The target is the PadR N-terminal domain-containing transcription regulator from Nocardia.

Target sequence: MATQRARRTPLALAVLSLLNERPMHPYEMQALIKDRHVGRVVRMRGGSVYDTVARLAASGLIEPVGTSRAGARPERTSYEITATGRGELDSLLDEYLAEPINEYPRFPAGLAHILNLAPERAAELLDRRAAALRAASAELTADLAAAKVAGIPEIVLIEGELQRELLDTELRWVARAARRIADGDLPWPT

Starting 64-residue minibinder: MTFEELAADPEQRKRLKRVAKKSFHAIDFLEFQLKKEADSGGERSKQAKEDLKVLKKVKEELKK

Folding the sequences together gives this model.
């Protein structure tokens, strides 16, 4: 039971998805996964993919290719997904795409305690956040436009399109909140 | 505009690399489409082969 939770991570999803395309060595998986947004949010050491591969293999979701001896030089071993592994990939996608959960983001957590700041400081910090969001949205918009000019269809870029919408929505809210605090339209209780 | 022309612009090349690092499928999809055009035998086949050479260089740059 506890091992199922350890296997059901964004990194495990990425590994299963790659191996569903073709067998590969863990070093190739790591190269394809690095610098992903998930990897930047979760600090990943060079061994995180290897740990994930070991857990997936121990659970029968992936298996060695080419009849390597058990325990012999795992870093040189290609893996392939099993039928059970494909079922788990499908189950993870079903869950991740259909079932919203509380991911506990930091910004709402900070907002919940905003009264610990003077109104002027709160507005200043939200203005700083708006500037950062505006810059991030502009960069992502330009990046997505370049990909579309290159002929990459929108569905292939869909997670980026969602991220742009989220940045823009948060930007609108944050800029408006900062203005309302500064203008006295959101007064602190006395 | 061809991929060769797009990737010749340093700013567009940088943007494409950022997309490639954040999407497993973007560059693979583009490569698949270009290979399909290269194999078609039409006039775009020659340009698609040149685009594939440039795409290979871009992919090598991503490995840094």
């Amino acid at each position: 039971m506890a091992t199922q939770r350890a296997r059901r991570t964004p990194l495990a999803l990425a590994v299963l998805s790659l191996l569903n395309e073709r067998p590969m060595h863990p070093y190739e998986m790591q190269a394809l996964i690095k610098d992903r947004h998930v990897g930047r949010v979760v600090r990943m050491r060079g061994g995180s993919v290897y740990d994930t591969v070991a857990r997936l293999a121990a659970s029968g979701l992936i298996e060695p290719v080419g009849t390597s001896r058990a325990g012999a030089r795992p870093e040189r071993t290609s893996y392939e997904i099993t039928a059970t592994g494909r079922g788990e990939l499908d189950s993870l996608l079903d869950e991740y795409l259909a079932e919203p959960i509380n991911e506990y983001p930091r910004f709402p957590a900070g907002l919940a305690h905003i009264l610990n700041l003077a109104p002027e400081r709160a507005a200043e910090l939200l203005d700083r956040r708006a500037a950062a969001l505006r810059a991030a949205s502009a960069e992502l918009t330009a990046d997505l436009a370049a990909a579309k000019v290159a002929g990459i269809p929108e569905i292939v870029l869909i997670e980026g399109e969602l991220q742009r919408e989220l940045l823009d929505t948060e930007l609108r809210w944050v800029a408006r909140a900062a203005r309302r605090i500064a203008d006295g339209d959101l007064p602190w209780p006395t | 505009m061809t991929f060769e022309e797009l990737a010749a612009d340093p700013e567009q090349r940088k943007r494409l690399k950022r997309v490639a690092k954040k999407s497993f499928h973007a560059i693979d999809f583009l490569e698949f489409q270009l290979k399909k055009e290269a194999d078609s035998g039409g006039e775009r086949s020659k340009q698609a082969k040149e685009d594939l050479k440039v795409l290979k260089k871009v992919k090598e740059e991503l490995k840094k």

All structures and outcomes here were computed, by predicting each complex and evaluating its interface, rather than measured.

## Variant 1: L16Y

L16Y was predicted to impair binding relative to the starting design, which remained the parent sequence. L16, in the binder's second helix, only grazed the target's A146, A147 and A150. With tyrosine there, the binder could not be placed reliably. A rigid aromatic ring may have been hard to fit against this alanine-rich helix face.

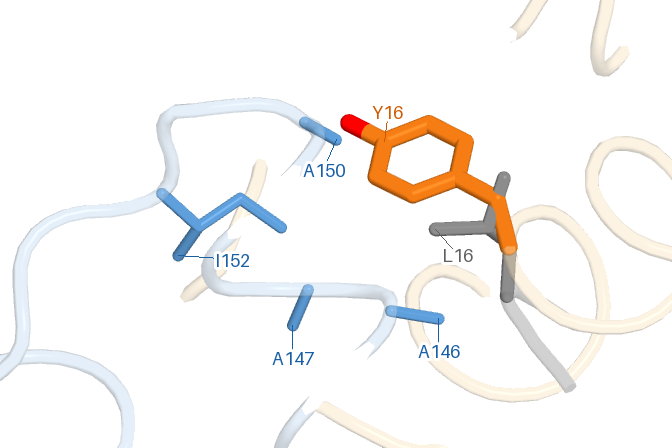
L16Y near target A146, A147, A150 and I152, with the old side chain in gray, the new one in orange and target residues in blue. Each close-up shows one of several predicted models, with close polar atoms joined by dashes; the description keeps to bonds found in a majority of the models.

## Variant 2: S23Q

S23Q scored about level with the parent sequence and was not kept. The serine, in helix 2, had hydrogen-bonded to the backbone of target V156, whereas glutamine packed against that residue. The binder shifted, bringing its M1 and F3 onto target V149 and A150 while losing other contacts, including that of its F24 with target A14. The gains and losses may have roughly cancelled.

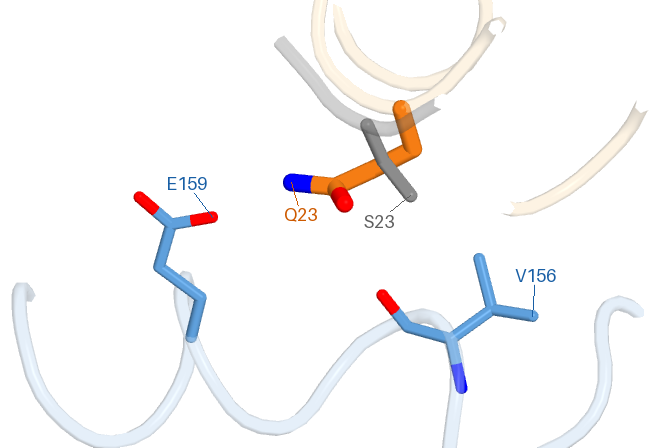
S23Q beside target V156 and E159.

## Variant 3: L16A

Predicted binding was essentially unchanged by L16A, so leucine stayed. The alanine rested against target A146 in a shifted pose. Binder R15 gained salt bridges to target E139 and D143, while binder R18 lost its packing on the same pair. The bulk of leucine thus seemed dispensable at position 16.

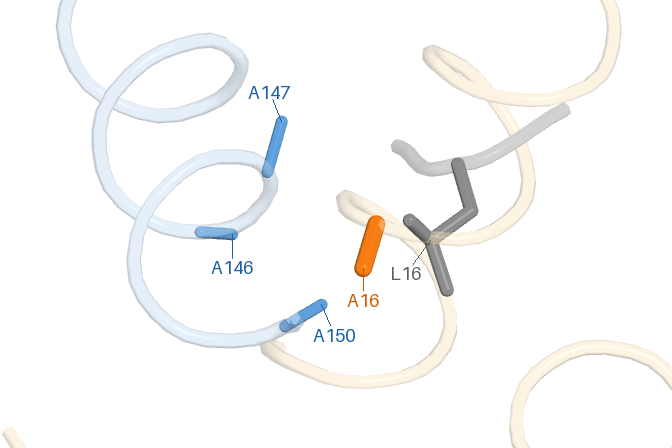
L16A facing target A146, A147 and A150.

## Variant 4: L16P

L16P scored far below the parent sequence. Leucine's light contact with the target's alanines gave way to a model with no dependable binding mode. Since alanine had been tolerated, lost bulk was an unlikely cause. Proline lacks a backbone amide hydrogen and probably distorted helix 2.

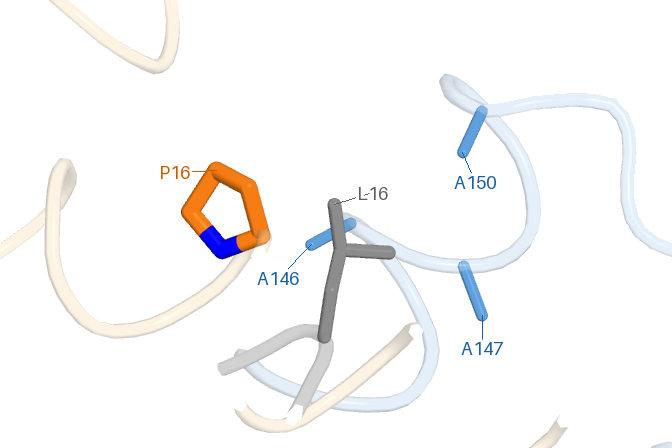
L16P alongside target A146, A147 and A150.

## Variant 5: L6I

The helix 1 mutation L6I was predicted to impair binding. L6 had packed against target V149 and A150, and the variant's position on the target was uncertain. Isoleucine is the same size as leucine but branches closer to the backbone, which may have suited either the helix or this small hydrophobic patch less well.

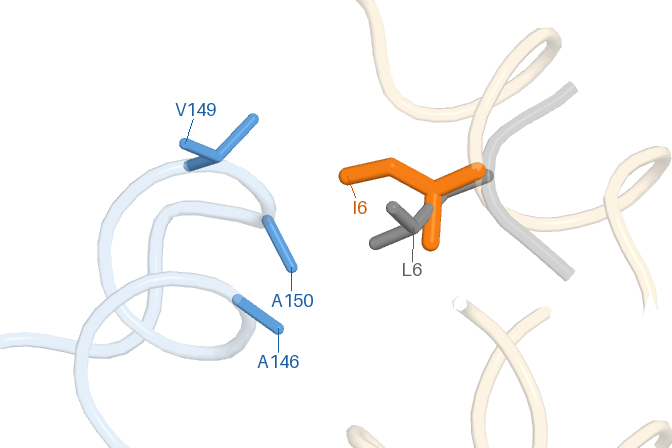
L6I near target A146, V149 and A150.

## Variant 6: L30F

With L30F, the design scored below the parent sequence. L30, in helix 2, had leaned on target A150, and no trustworthy complex emerged with phenylalanine. Both side chains are hydrophobic, so the size or flat shape of the ring was the more plausible problem.

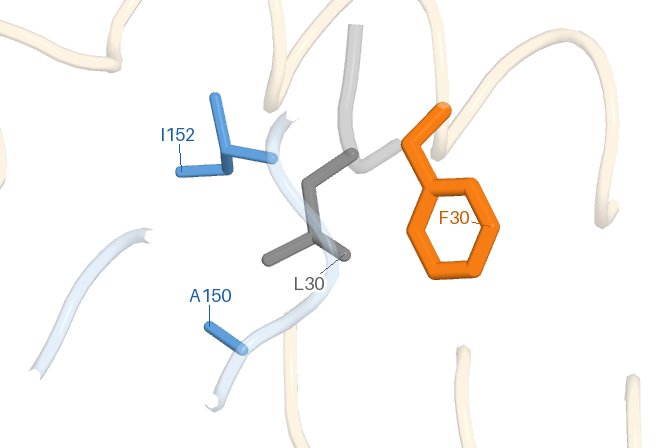
L30F laid onto the parent pose, with target A150 and I152.

## Variant 7: R18I+F29I

R18I+F29I was predicted to impair binding severely. In helix 2, R18 had packed on target E139 and D143 and formed a salt bridge with D143, while F29 had covered target P153 and V156. The double mutant had no reliable pose. Removing a positive charge from an acidic patch could have been costly, but the two mutations' effects could not be separated.

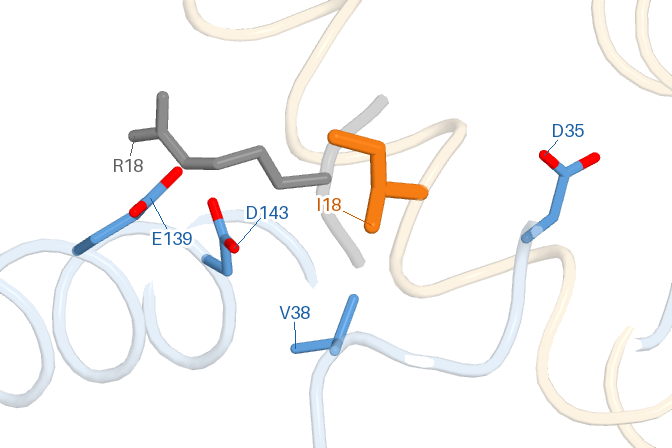
R18I among target D35, V38, E139 and D143.

## Variant 8: R18E+A26P

R18E+A26P scored far below the parent sequence. Binder R18 had paired with target D143, and binder A26 had sat against target I152; afterward, the model could not settle on an interface. Glutamate would face like charges, and proline would interrupt helix 2, so either mutation or both could have been responsible.

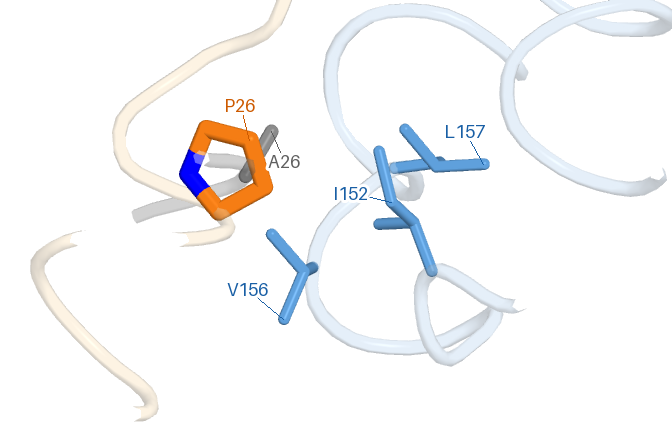
A26P next to target I152, V156 and L157.

## Variant 9: V19I

V19I was predicted to improve binding greatly and was carried into the parent sequence. V19, in helix 2, had touched target D143 and A147. Isoleucine kept the D143 contact and reached L144 in place of A147, suggesting that its extra carbon filled a hydrophobic recess more fully.

The pose also moved. Binder M1 met target V149, and binder F3 and L16 packed on target A150. In exchange, the binder lost the S23 hydrogen bond to target V156 and the contacts of R15 with target A146 and F24 with target A14. Some of the benefit may have come from this wider rearrangement.

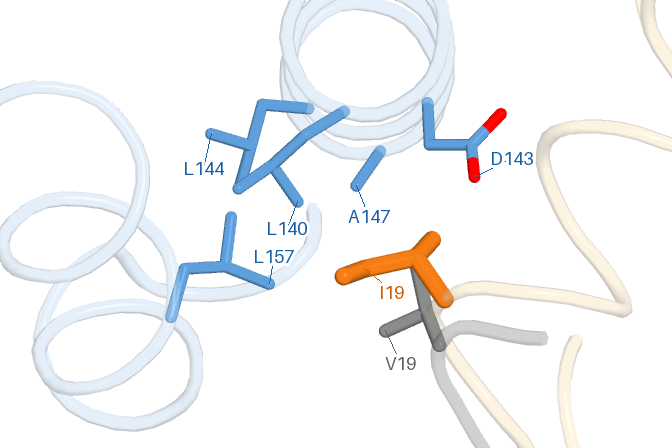
V19I with target L140, D143, L144, A147 and L157.

## Variant 10: R15L+D51G

Against the new parent sequence, R15L+D51G scored far lower. R15 in helix 2 had lain along target A142 and D143, and D51 in helix 3 had touched target P153. No convincing complex was predicted for the variant. Leucine removed a positive charge near an acidic surface and glycine may have loosened helix 3, though neither was tested alone.

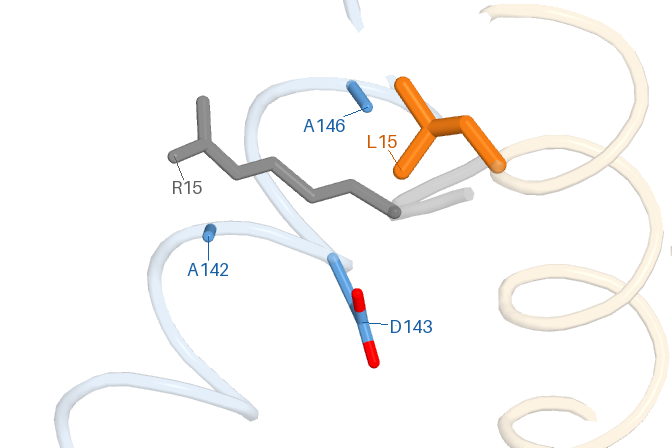
R15L beside target A142, D143 and A146.

## Variant 11: R18H+I19G

R18H+I19G was predicted to impair binding sharply. In the parent sequence, R18 formed salt bridges with both target E139 and D143, and I19 packed on target D143 and L144. The variant could not be positioned with confidence. Histidine is shorter than arginine and mostly neutral, and glycine has no side chain, so charge pairing and hydrophobic packing probably suffered together.

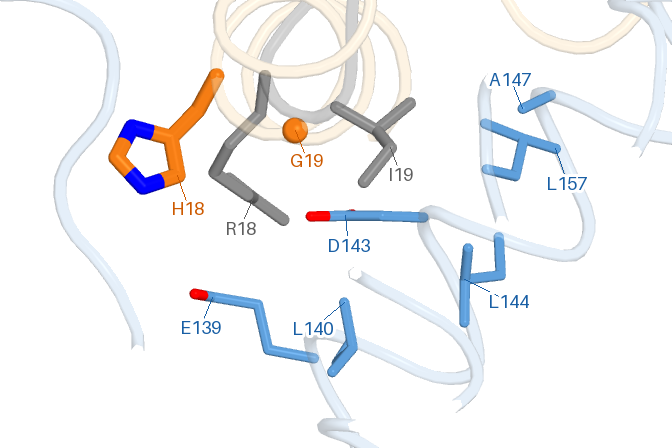
R18H+I19G laid onto the parent pose, near target E139, D143, L144 and A147.

## Variant 12: L16H

L16H scored far below the parent sequence. Binder L16 now packed on target A150, and histidine left the binding mode unresolved. Taken with the tyrosine and alanine results, this suggested that the site accepted small or aliphatic side chains more readily than rings bearing polar groups.

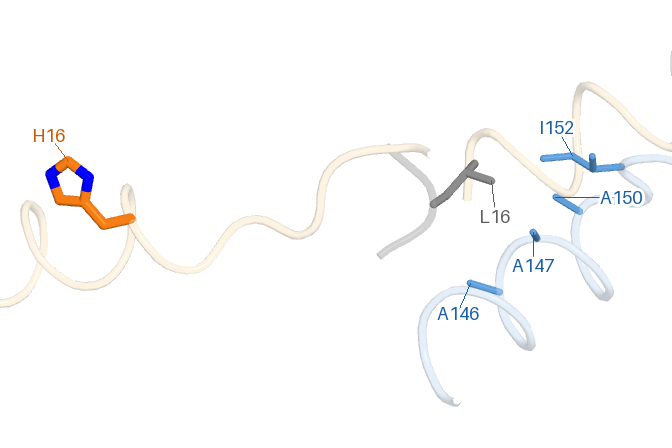
L16H laid onto the parent pose, facing target A146, A147, A150 and I152.

## Variant 13: F32M+L55F

For F32M+L55F, binding was predicted to be heavily impaired. F32 in helix 2 had rested on target E21, while L55 in helix 3 only brushed target P153. The variant gave no dependable pose. These modest contacts did not explain so large a drop, and neither mutation could be singled out.

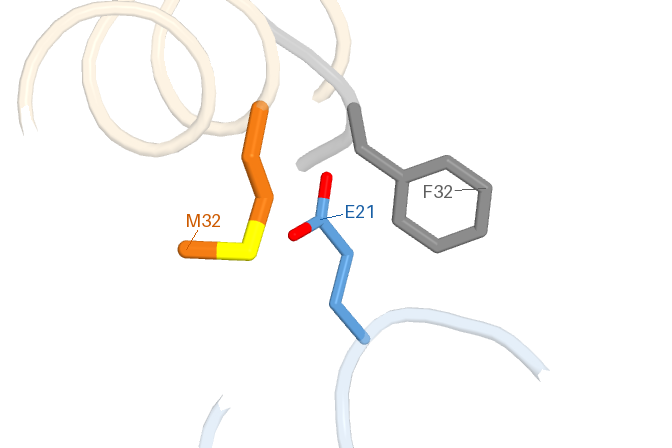
F32M laid onto the parent pose, beside target E21.

## Variant 14: K22R+F29Q

K22R+F29Q scored above the parent sequence, and both helix 2 mutations were carried forward with V19I. K22 had hardly reached target D35 and R36. Arginine instead packed against target L140, G160 and Q163 and formed a salt bridge with E159, although it also lay near the target's like-charged R40. At binder position 29, glutamine preserved the packing on target E21 that phenylalanine had in this parent and added a hydrogen bond to target S17.

Elsewhere, binder I19 picked up target A147, binder F24 packed on target R36, and binder S23 regained its hydrogen bond to the target's V156 backbone. A salt bridge between binder D28 and target R22 was lost. Both new side chains made plausible polar interactions, so the credit belonged to the pair.

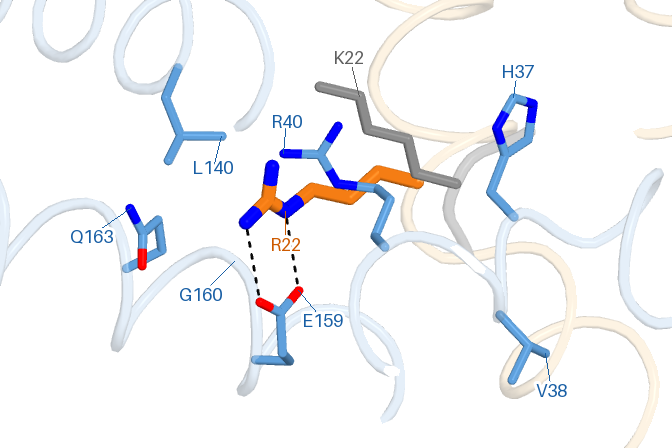
K22R among target R40, L140, E159, G160 and Q163.

## Variant 15: I19L

I19L was predicted to impair binding greatly relative to the updated parent sequence. Leucine retained isoleucine's contacts with target D143, L144 and A147 and even added L157, so the local contacts did not explain the result. Farther away, binder H25 lost its hydrogen bond to target S17, and binder L6 moved from target A150 to A146. The different branching may have altered how the helix sat on the target.

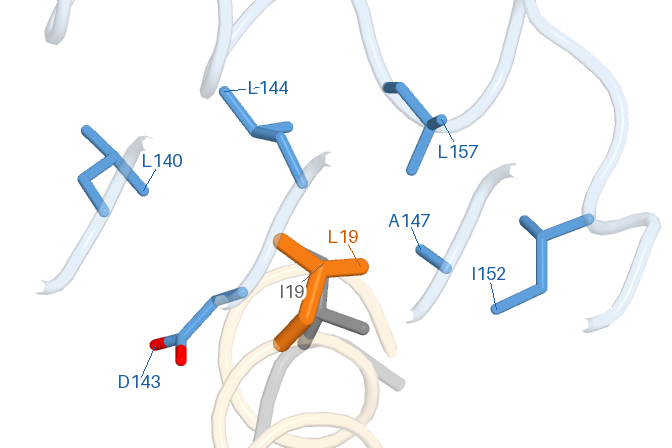
I19L with target D143, L144, A147 and L157.

## Variant 16: F3Y+Q29Y

The F3Y+Q29Y variant scored far below the parent sequence. F3 in helix 1 had contacted target A150, and binder Q29 had hydrogen-bonded to target S17 while packing on E21. With the tyrosines, the predicted arrangement was unreliable. A hydroxyl at a nonpolar contact or a ring in place of the glutamine amide might have been at fault.

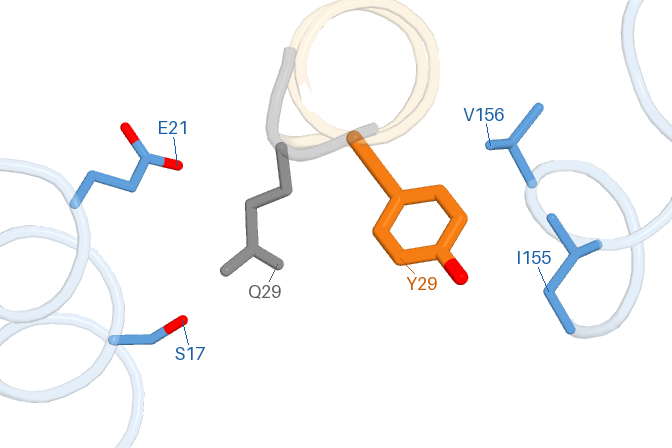
Q29Y laid onto the parent pose, near target S17, E21, I155 and V156.

## Variant 17: R18E+F24H

R18E+F24H was predicted to impair binding. Binder R18 had formed salt bridges with target E139 and D143, whereas glutamate made only marginal contact with D143. Histidine at binder position 24 packed on target R36, as phenylalanine had. Binder I19 also gained target L157, and binder Q29 lost its packing on target E21. The charge reversal looked the likelier cause, although it was not isolated.

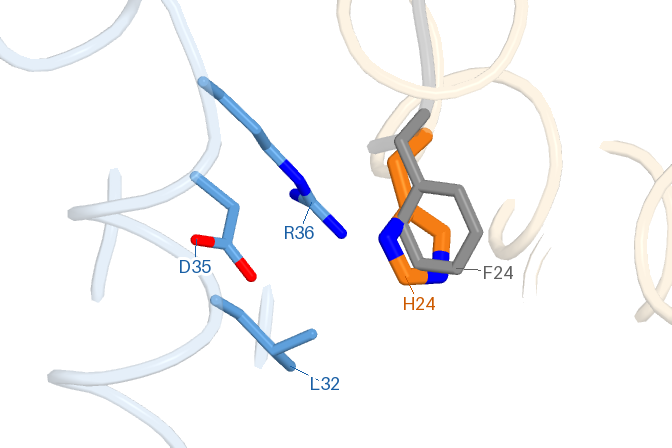
F24H next to target L32, D35 and R36.

## Variant 18: H25W

H25W scored about the same as the parent sequence and was not adopted. H25, in helix 2, had hydrogen-bonded to target S17 and R36 and packed on L18 and R36. Tryptophan gave up those bonds, kept target L18 and reached I33. The added hydrophobic surface may have compensated for the lost polar contacts.

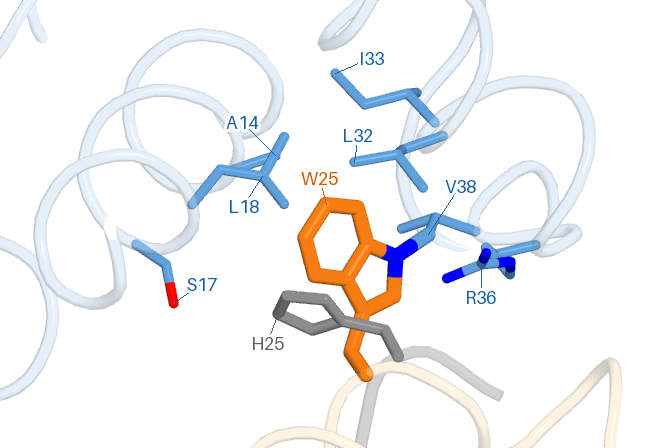
H25W among target S17, L18, I33 and R36.

## The final design and what the predictions favor

The best design was variant 14, which carried V19I+K22R+F29Q and scored far above the starting design.

Final sequence: MTFEELAADPEQRKRLKRIAKRSFHAIDQLEFQLKKEADSGGERSKQAKEDLKVLKKVKEELKK

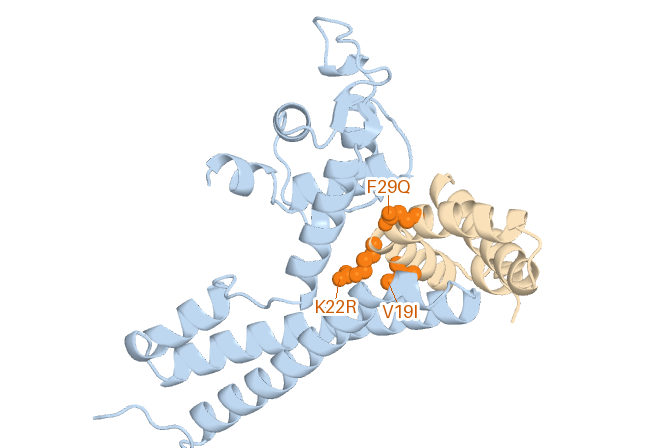
The final complex, with the target in pale blue, the binder in pale orange and the V19I+K22R+F29Q side chains as orange spheres.

Binder helix 2 carried most of the modelled interface. On its flanks, binder M1, F3 and L6 covered target V149 and A150, while D51, V54 and V58 in helix 3 met the target's G151 to P153 loop. The clearest preference was at binder position 19, facing target D143, L144 and A147, where isoleucine was strongly favored over both valine and leucine.

Around that contact, the predictions favored arginine at binder position 18 for target E139 and D143, arginine at 22 for target E159, and glutamine at 29 for target S17, though all of this evidence came from paired mutations. Binder S23, A26, I27 and L30 gathered around target V156, combining a backbone hydrogen bond with nonpolar packing. There was some latitude in the binder, as alanine at 16, glutamine at 23 and tryptophan at 25 each made little difference.

The predictions argued against proline in helix 2, tyrosine or histidine at binder position 16, phenylalanine at 30 and isoleucine at 6, and every combination that removed binder R18 fared worse. Overall, they favored an unbroken helix with precisely shaped aliphatic side chains on the target's hydrophobic surface and positive charges reaching the acidic residues beside it.